Q: The target is a winged helix-turn-helix transcriptional regulator from Staphylococcus succinus.

Target sequence: MISGKWKIVILYHLGHEGAYHFNELMRLLPKITHRILTKQLRELEEDGVIYRYNETINHRKYTFYVLTSIGESLIPIIDAMYDWGEQRIDALKLTPKYNISDD

Starting minibinder: SSDRLYRIYKKRLRIFFDYAKGLGSEELKDKILKALKDHRDFNFKIVKDAGYSDKEINDVFKRVDKAADEIANQ

This is the structural model for those sequences.
């Protein structure tokens, strides 16, 4: 199964765009559920590639997620994977788009 | 320790190669391997700044290269 796709996308955004709190990551990852994102982030933290910190602002607690140094070292590999994926997407763009609705 | 660092890299690489395998892409496997080797100086600097010695880092990356080749061929 391609459960690792979410992890690759999460690491990409954290590496290129910096720290995010949970709801920001939800907005960056369309169609992910809260339960799935929670699981992905926990696994990445357990693997030592991200860490989190808490900050209280106006009596609200925010949890931010950040790459560890080891997580940062993975970014060149992730960039190579993204370049590969963009090349395949560009090839598909040569085919004219038409109606893809179910009906 | 250098053993923990190696295990973190190995685990991440297995996820990357499993993703490429699930897509059936030998090209993606090759890109992962190439990126690992092409960015050695960048990775060395980051890990050194994290507090590892040159000897530890060299040992880890030697082990990581071997593991990456083995995983890519599974």
């Amino acid at each position: 199964m391609i459960s690792g796709k979410w992890k690759i996308v999460i690491l990409y955004h954290l590496g290129h765009e910096g720290a995010y709190h949970f709801n920001e990551l939800m907005r960056l990852l369309p169609k992910i559920t809260h339960r799935i994102l929670t699981k992905q982030l926990r696994e990445l933290e357990e693997d030592g590639v991200i860490y989190r910190y808490n900050e209280t602002i106006n009596h609200r607690k925010y949890t931010f997620y950040v790459l560890t140094s080891i997580g940062e070292s993975l970014i060149p590999i992730i960039d190579a994977m993204y370049d590969w994926g963009e090349q395949r997407i560009d090839a598909l763009k040569l085919t004219p788009k038409y109606n893809i609705s179910d009906d | 320790s250098s053993d923990r660092l190696y295990r973190i890299y190995k685990k991440r690489l297995r996820i990357f190669f499993d993703y490429a395998k699930g897509l059936g892409s030998e090209e993606l496997k090759d890109k992962i391997l190439k990126a690992l080797k092409d960015h050695r100086d960048f990775n060395f600097k980051i890990v050194k700044d994290a507090g590892y010695s040159d000897k530890e880092i060299n040992d880890v990356f030697k082990r990581v290269d071997k593991a990456a080749d083995e995983i890519a061929n599974q």

A: Every structure and effect described here rests on computational prediction, not measurement.

Q: The first design makes binder substitutions L23F and A50L. L23, in helix 1, rests against target W84, while A50, in helix 2, grazes target S69. What happens?

A: The pair is predicted to boost binding, and this design becomes the parent sequence. F23 reaches target I2, W84 and A91, and L50 meets target S69 and I70. Larger hydrophobic side chains probably bury more surface, though neither can be credited alone.

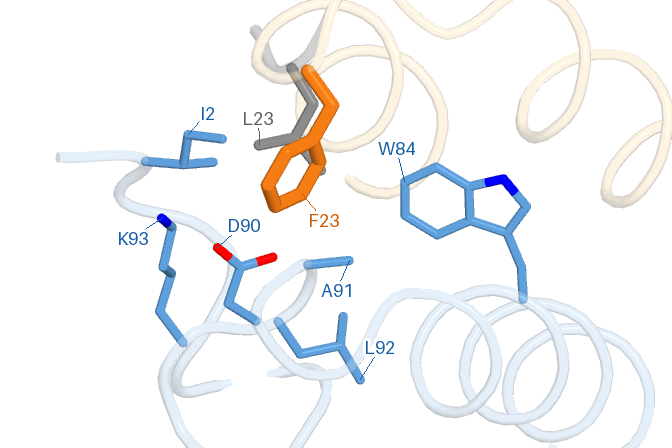
L23F near target I2, W84 and A91, with the old side chain gray, the new one orange and target residues blue. Dashes in these pictures mark polar contacts in a single prediction; the text goes by what most predictions agree on, which may be fewer bonds.

Q: What about H39N and F42R, where both old helix 2 residues lie against target P76?

A: Together they boost predicted binding, so both are kept. Each still touches P76, while binder R42 and N43 gain hydrogen bonds to the target backbone at E72 and S73, respectively. Those bonds may anchor helix 2.

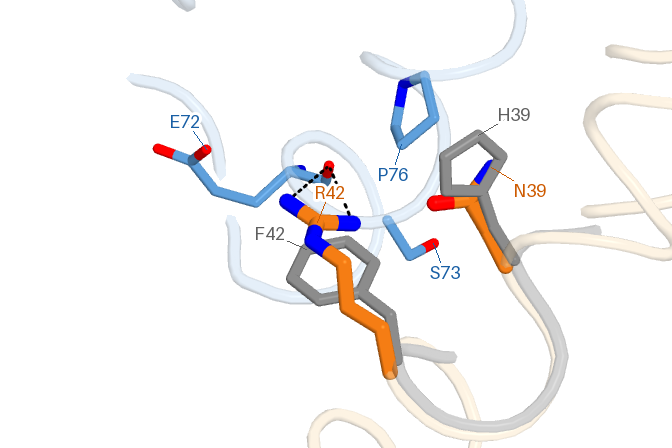
F42R and H39N beside target E72, S73 and P76.

Q: Next come F23L and I32A. Binder F23 touches target W84, and I32, in helix 2, touches target I77 and M81.

A: Binding is predicted to diminish sharply, and the parent sequence stands. The binder cannot be placed reliably, so its new contacts are unknown. Shrinking two hydrophobic side chains plausibly removes too much packing.

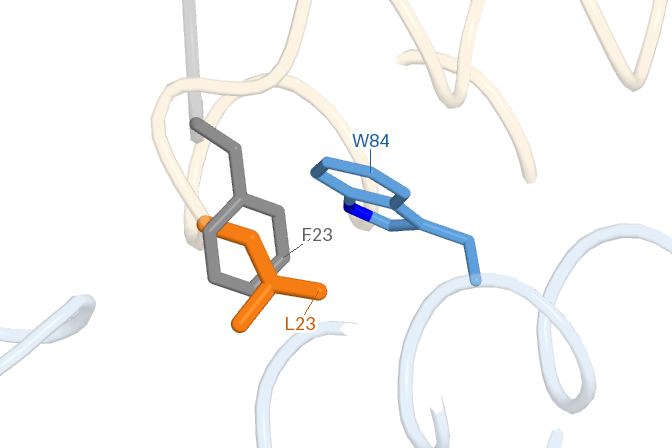
F23L beside target W84.

Q: And S25D with L50Y? The binder's loop residue S25 hydrogen-bonds to target W84, and L50 covers target S69 and I70.

A: They are predicted to diminish binding greatly and are dropped. D25 keeps the hydrogen bond and adds a salt bridge to target R88, while Y50 loses I70. Tyrosine may fit poorly, or stripping water from aspartate may cost more than the bridge repays.

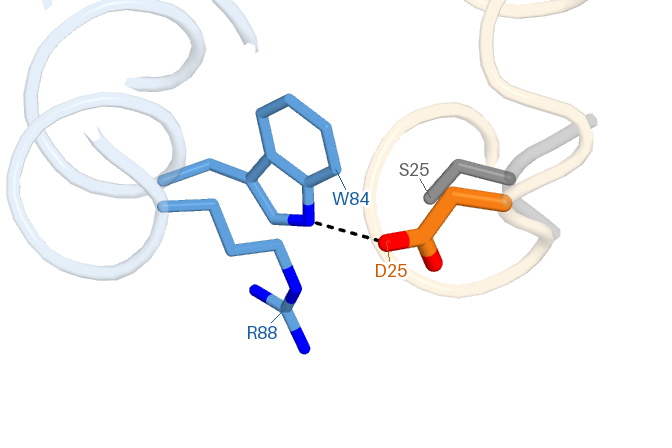
S25D with target W84 and R88.

Q: How do Y9L and L13F fare in helix 1? Y9 hydrogen-bonds to target S73 and leans on L74, while binder L13 just brushes target I77.

A: Predicted binding diminishes steeply, so neither is kept. No dependable arrangement of the complex emerges. Leucine lacks tyrosine's hydroxyl, and phenylalanine could crowd its neighbours, but both explanations are conjecture.

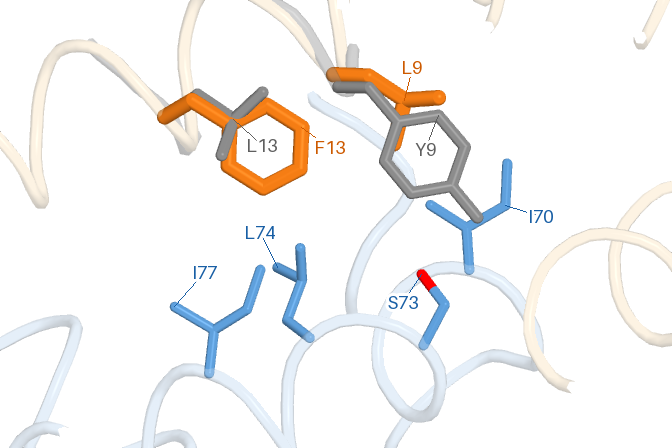
Y9L and L13F near target S73, L74 and I77.

Q: What of E27Q and I32V in helix 2? E27 lies against target W84, and I32 against target I77 and M81.

A: This design is predicted to diminish binding severely and is set aside. Q27 and V32 touch the same target residues as before, so the contacts do not explain the loss.

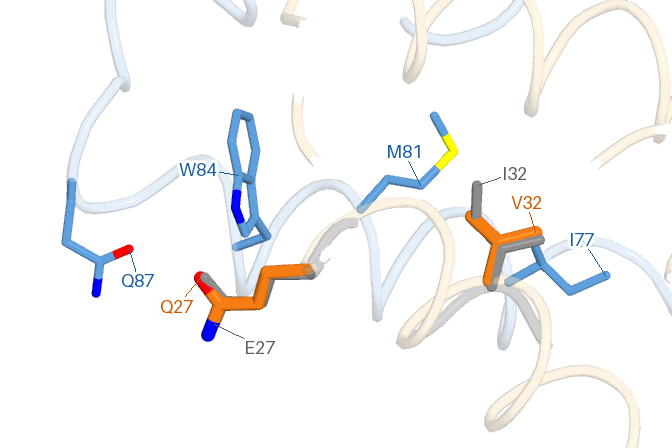
I32V and E27Q with target I77, M81 and W84.

Q: Now F23W and L36R. F23 sits on target W84, and L36, in helix 2, sits on target I77.

A: Expected binding diminishes, leaving the parent sequence in place. W23 holds W84 and adds target A91, but R36 hardly reaches I77. A charged side chain may be a poor partner for that hydrophobic surface.

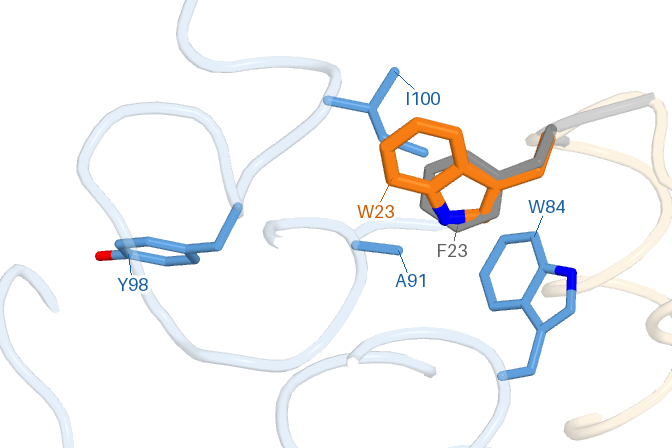
F23W near target W84 and A91.

Q: What do Y9W and I15L do in helix 1? Y9 contacts target S73 and L74, and I15 contacts target G4 and I8.

A: Predicted binding stays about level, and neither is adopted. W9 loses the hydrogen bond but touches target S73, L74 and I77. L15 meets target G4 and K7, and binder I8 leaves target D47. Added packing may offset the losses.

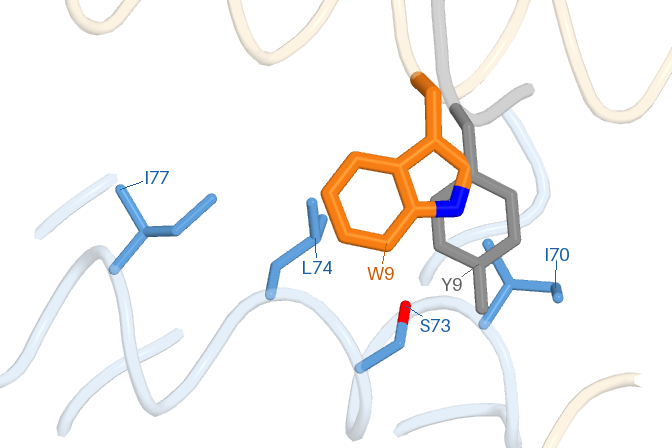
Y9W among target S73, L74 and I77.

Q: And I8Y with L36N? The binder's I8, in helix 1, touches target D47, and L36 touches target I77.

A: They are predicted to diminish binding substantially and are discarded. Y8 spreads over target D47, G48 and I70, while N36 only skims I77. Both designs with a polar residue at binder position 36 lose ground, suggesting that leucine matters, though neither isolates it.

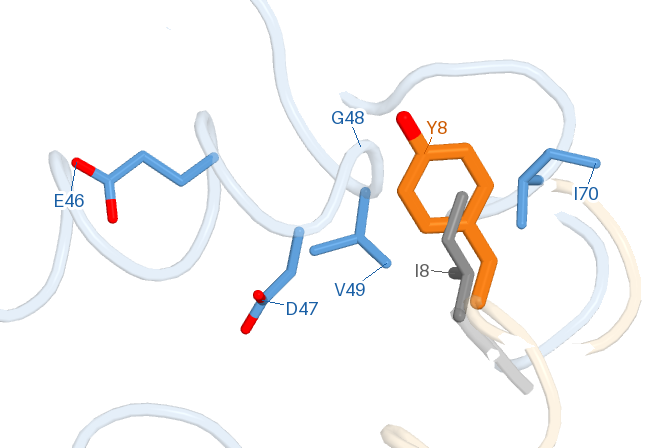
Binder I8Y near target D47, G48 and I70.

Q: Next are Y19V and L28A. Y19, in helix 1, contacts target K5, I8 and M81, and L28, in helix 2, contacts target M81 and W84.

A: The prediction is greatly diminished binding, so the parent sequence stays. V19 trades target K5 for G4, and A28 loses M81, although binder F23 gains target R88. The smaller side chains probably leave M81 less well covered.

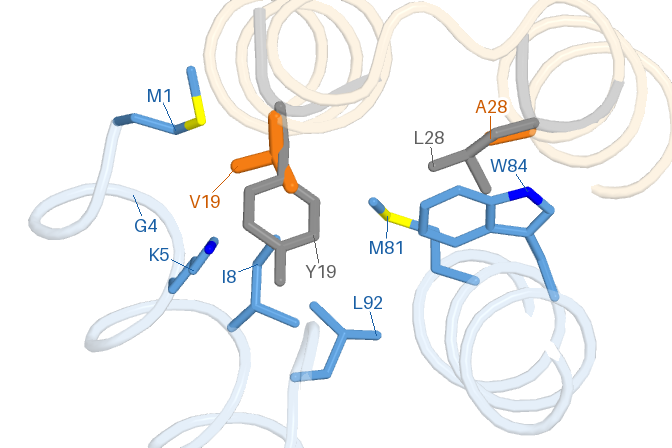
Y19V and L28A with target K5, I8, M81 and W84.

Q: What about L13G and F23I in helix 1? L13 makes glancing contact with target I77, and F23 rests on target W84.

A: Modelled binding diminishes sharply, and both are dropped. The binder's placement is too uncertain to assign contacts. Glycine may destabilize the helix, and isoleucine offers W84 no aromatic ring.

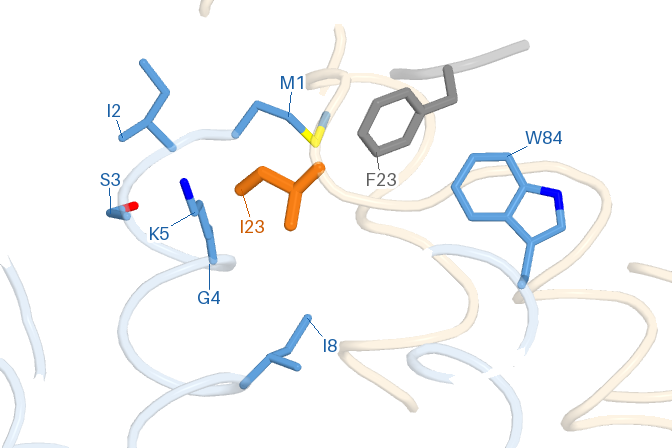
F23I, with the variant laid onto the parent's pose, near target I2, K5 and W84.

Q: How does R12F fare alone? R12, in helix 1, forms a salt bridge with target D47 and also touches V49 and L74.

A: It is predicted to boost binding strongly and joins the parent sequence. F12 gives up the salt bridge but still touches all three residues and adds target L11 and L44. This site appears to be a largely hydrophobic pocket, where burying a ring is worth more than pairing charges.

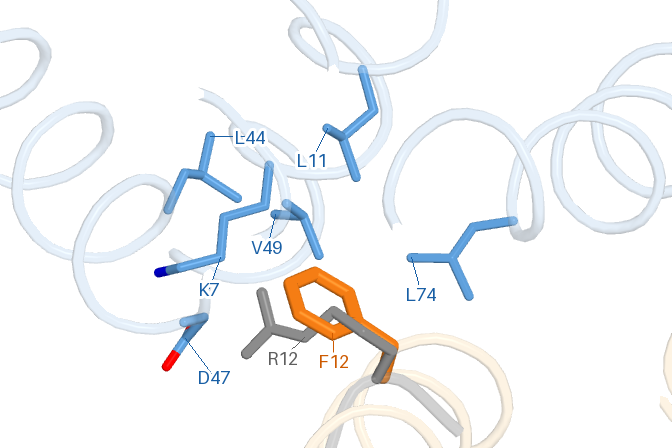
R12F among target L11, L44, D47, V49 and L74.

Q: Then Y19I and L28W? Binder Y19 lies against target K5, I8 and M81, and L28 against target M81 and W84.

A: Binding is predicted to diminish, so neither carries forward. I19 keeps its partners and adds target G4, but W28 finds no stable contact. Binder S25 loses its hydrogen bond, E27 leaves target W84, and I32 leaves target I77, despite a new backbone hydrogen bond between F23 and target R88. Tryptophan may be too bulky here.

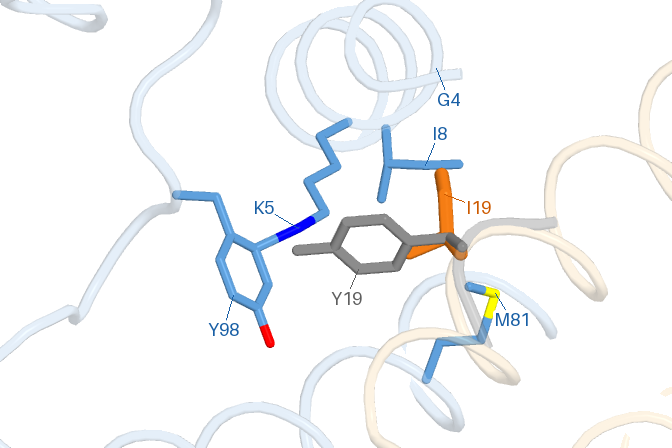
Y19I near target G4, K5, I8 and M81.

Q: What does F23W do by itself, replacing the ring that touches target W84?

A: Predicted binding is essentially unchanged, and F23 stays. W23 touches target W84 and R88, so either ring seems acceptable. That points toward L36R as the liability in the earlier pair, although the parent sequence has since changed.

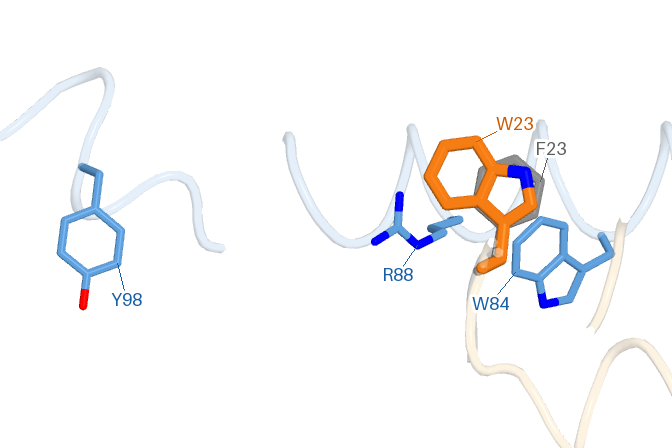
F23W beside target W84 and R88.

Q: And S25L with N43L? S25 hydrogen-bonds to target W84, and N43, in helix 2, to the backbone of target S73.

A: These are predicted to diminish binding and are not kept. Both leucines touch the same partners without the hydrogen bonds. Binder R42 also loses its bond to target E72, while F23 and I32 slip off target W84 and I77, respectively. The polar side chains may help position their neighbours.

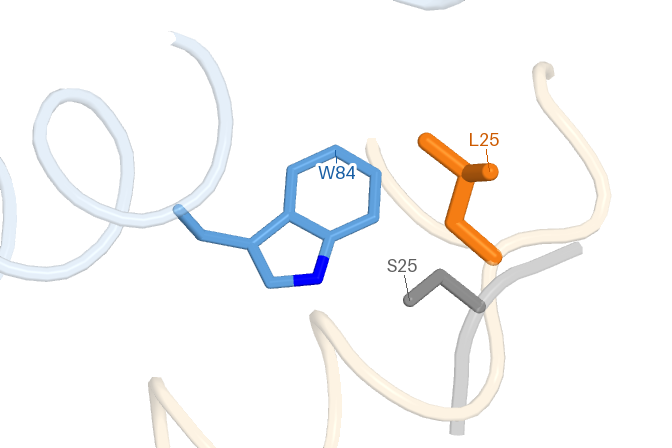
S25L next to target W84.

Q: What about N39E, where the binder's asparagine lies against target P76?

A: It makes little difference to expected binding, and the parent sequence retains N39. E39 still touches P76 and gains no salt bridge, so the charge seems merely tolerated.

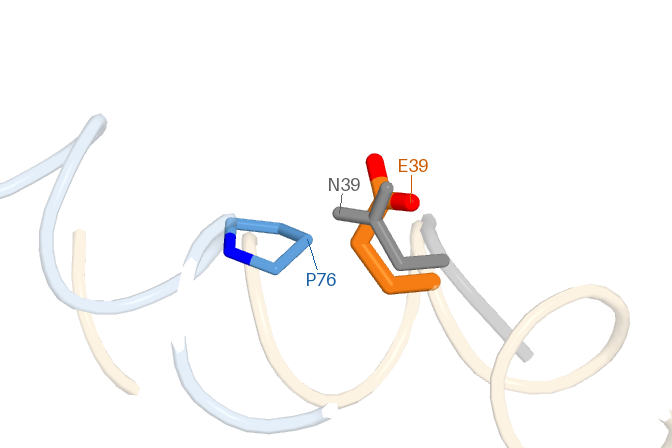
N39E next to target P76.

Q: Now I15P and S25R. Binder I15 touches target G4 and I8, and S25 hydrogen-bonds to target W84.

A: The combination diminishes predicted binding and is set aside. P15 keeps only G4, and R25 has no lasting contact. Binder A20 and G24 pick up target W84, but F16 loses target L74, I77 and I78. Proline probably distorts helix 1, displacing the adjacent phenylalanine.

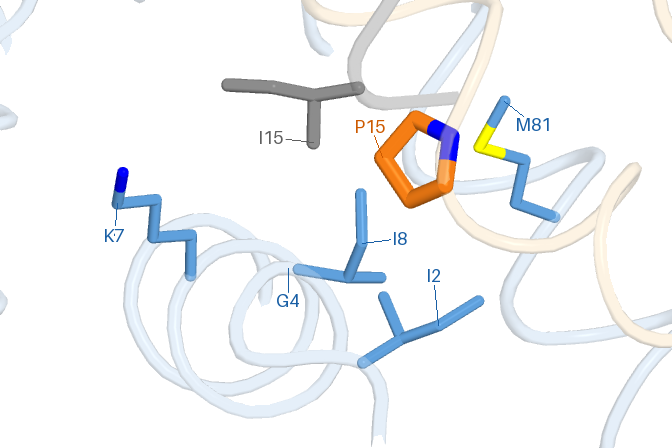
I15P near target G4, K7 and I8.

Q: And R4I? R4, in helix 1, hydrogen-bonds to the backbone of target E46.

A: Binding is predicted to hold steady, and R4 remains. I4 makes no consistent target contact, suggesting that this peripheral hydrogen bond contributes little.

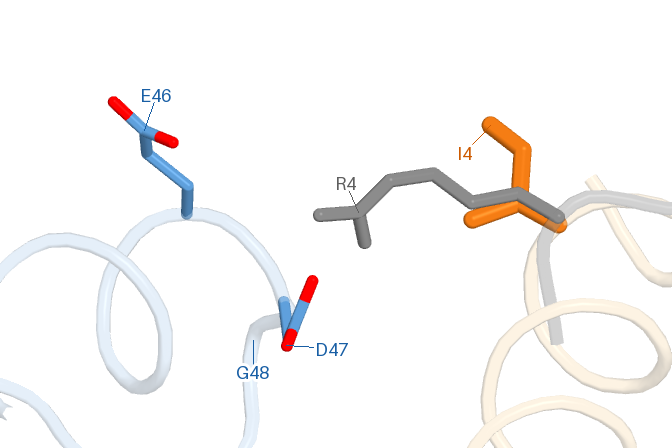
R4I near target E46, D47 and G48.

Q: Which design is best overall?

A: The one carrying R12F, L23F, H39N, F42R and A50L, which together are predicted to boost binding greatly over the start.

Final sequence: SSDRLYRIYKKFLRIFFDYAKGFGSEELKDKILKALKDNRDRNFKIVKDLGYSDKEINDVFKRVDKAADEIANQ

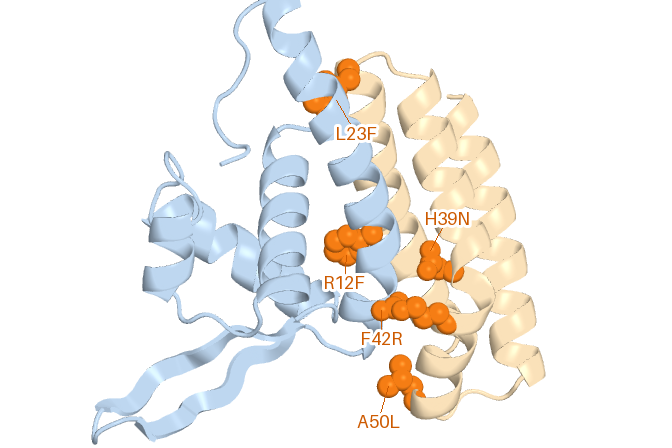
The final complex, with the target pale blue, the binder pale orange and side chains that differ from the start as orange spheres.

Q: What does this target want from a binder?

A: The predictions favor hydrophobic packing from both helices. The clearest case is binder F12, in the pocket formed by target L11, L44, V49 and L74. Binder F16, Y19, L28, I32 and L36 cover the patch around target I8, I77 and M81, although F16 itself is never varied. An aromatic residue at binder position 23 suits target W84, and leucine at 50 suits target S69 and I70. Around this core, they favor hydrogen bonds from binder S25 to target W84, and from Y9, R42 and N43 to target E72 or S73.

They disfavor shrinking the core side chains, tryptophan at binder position 28, polar residues at 36, replacing S25, and glycine or proline within helix 1. These cautions all come from paired substitutions, so the blame on any single position remains an inference.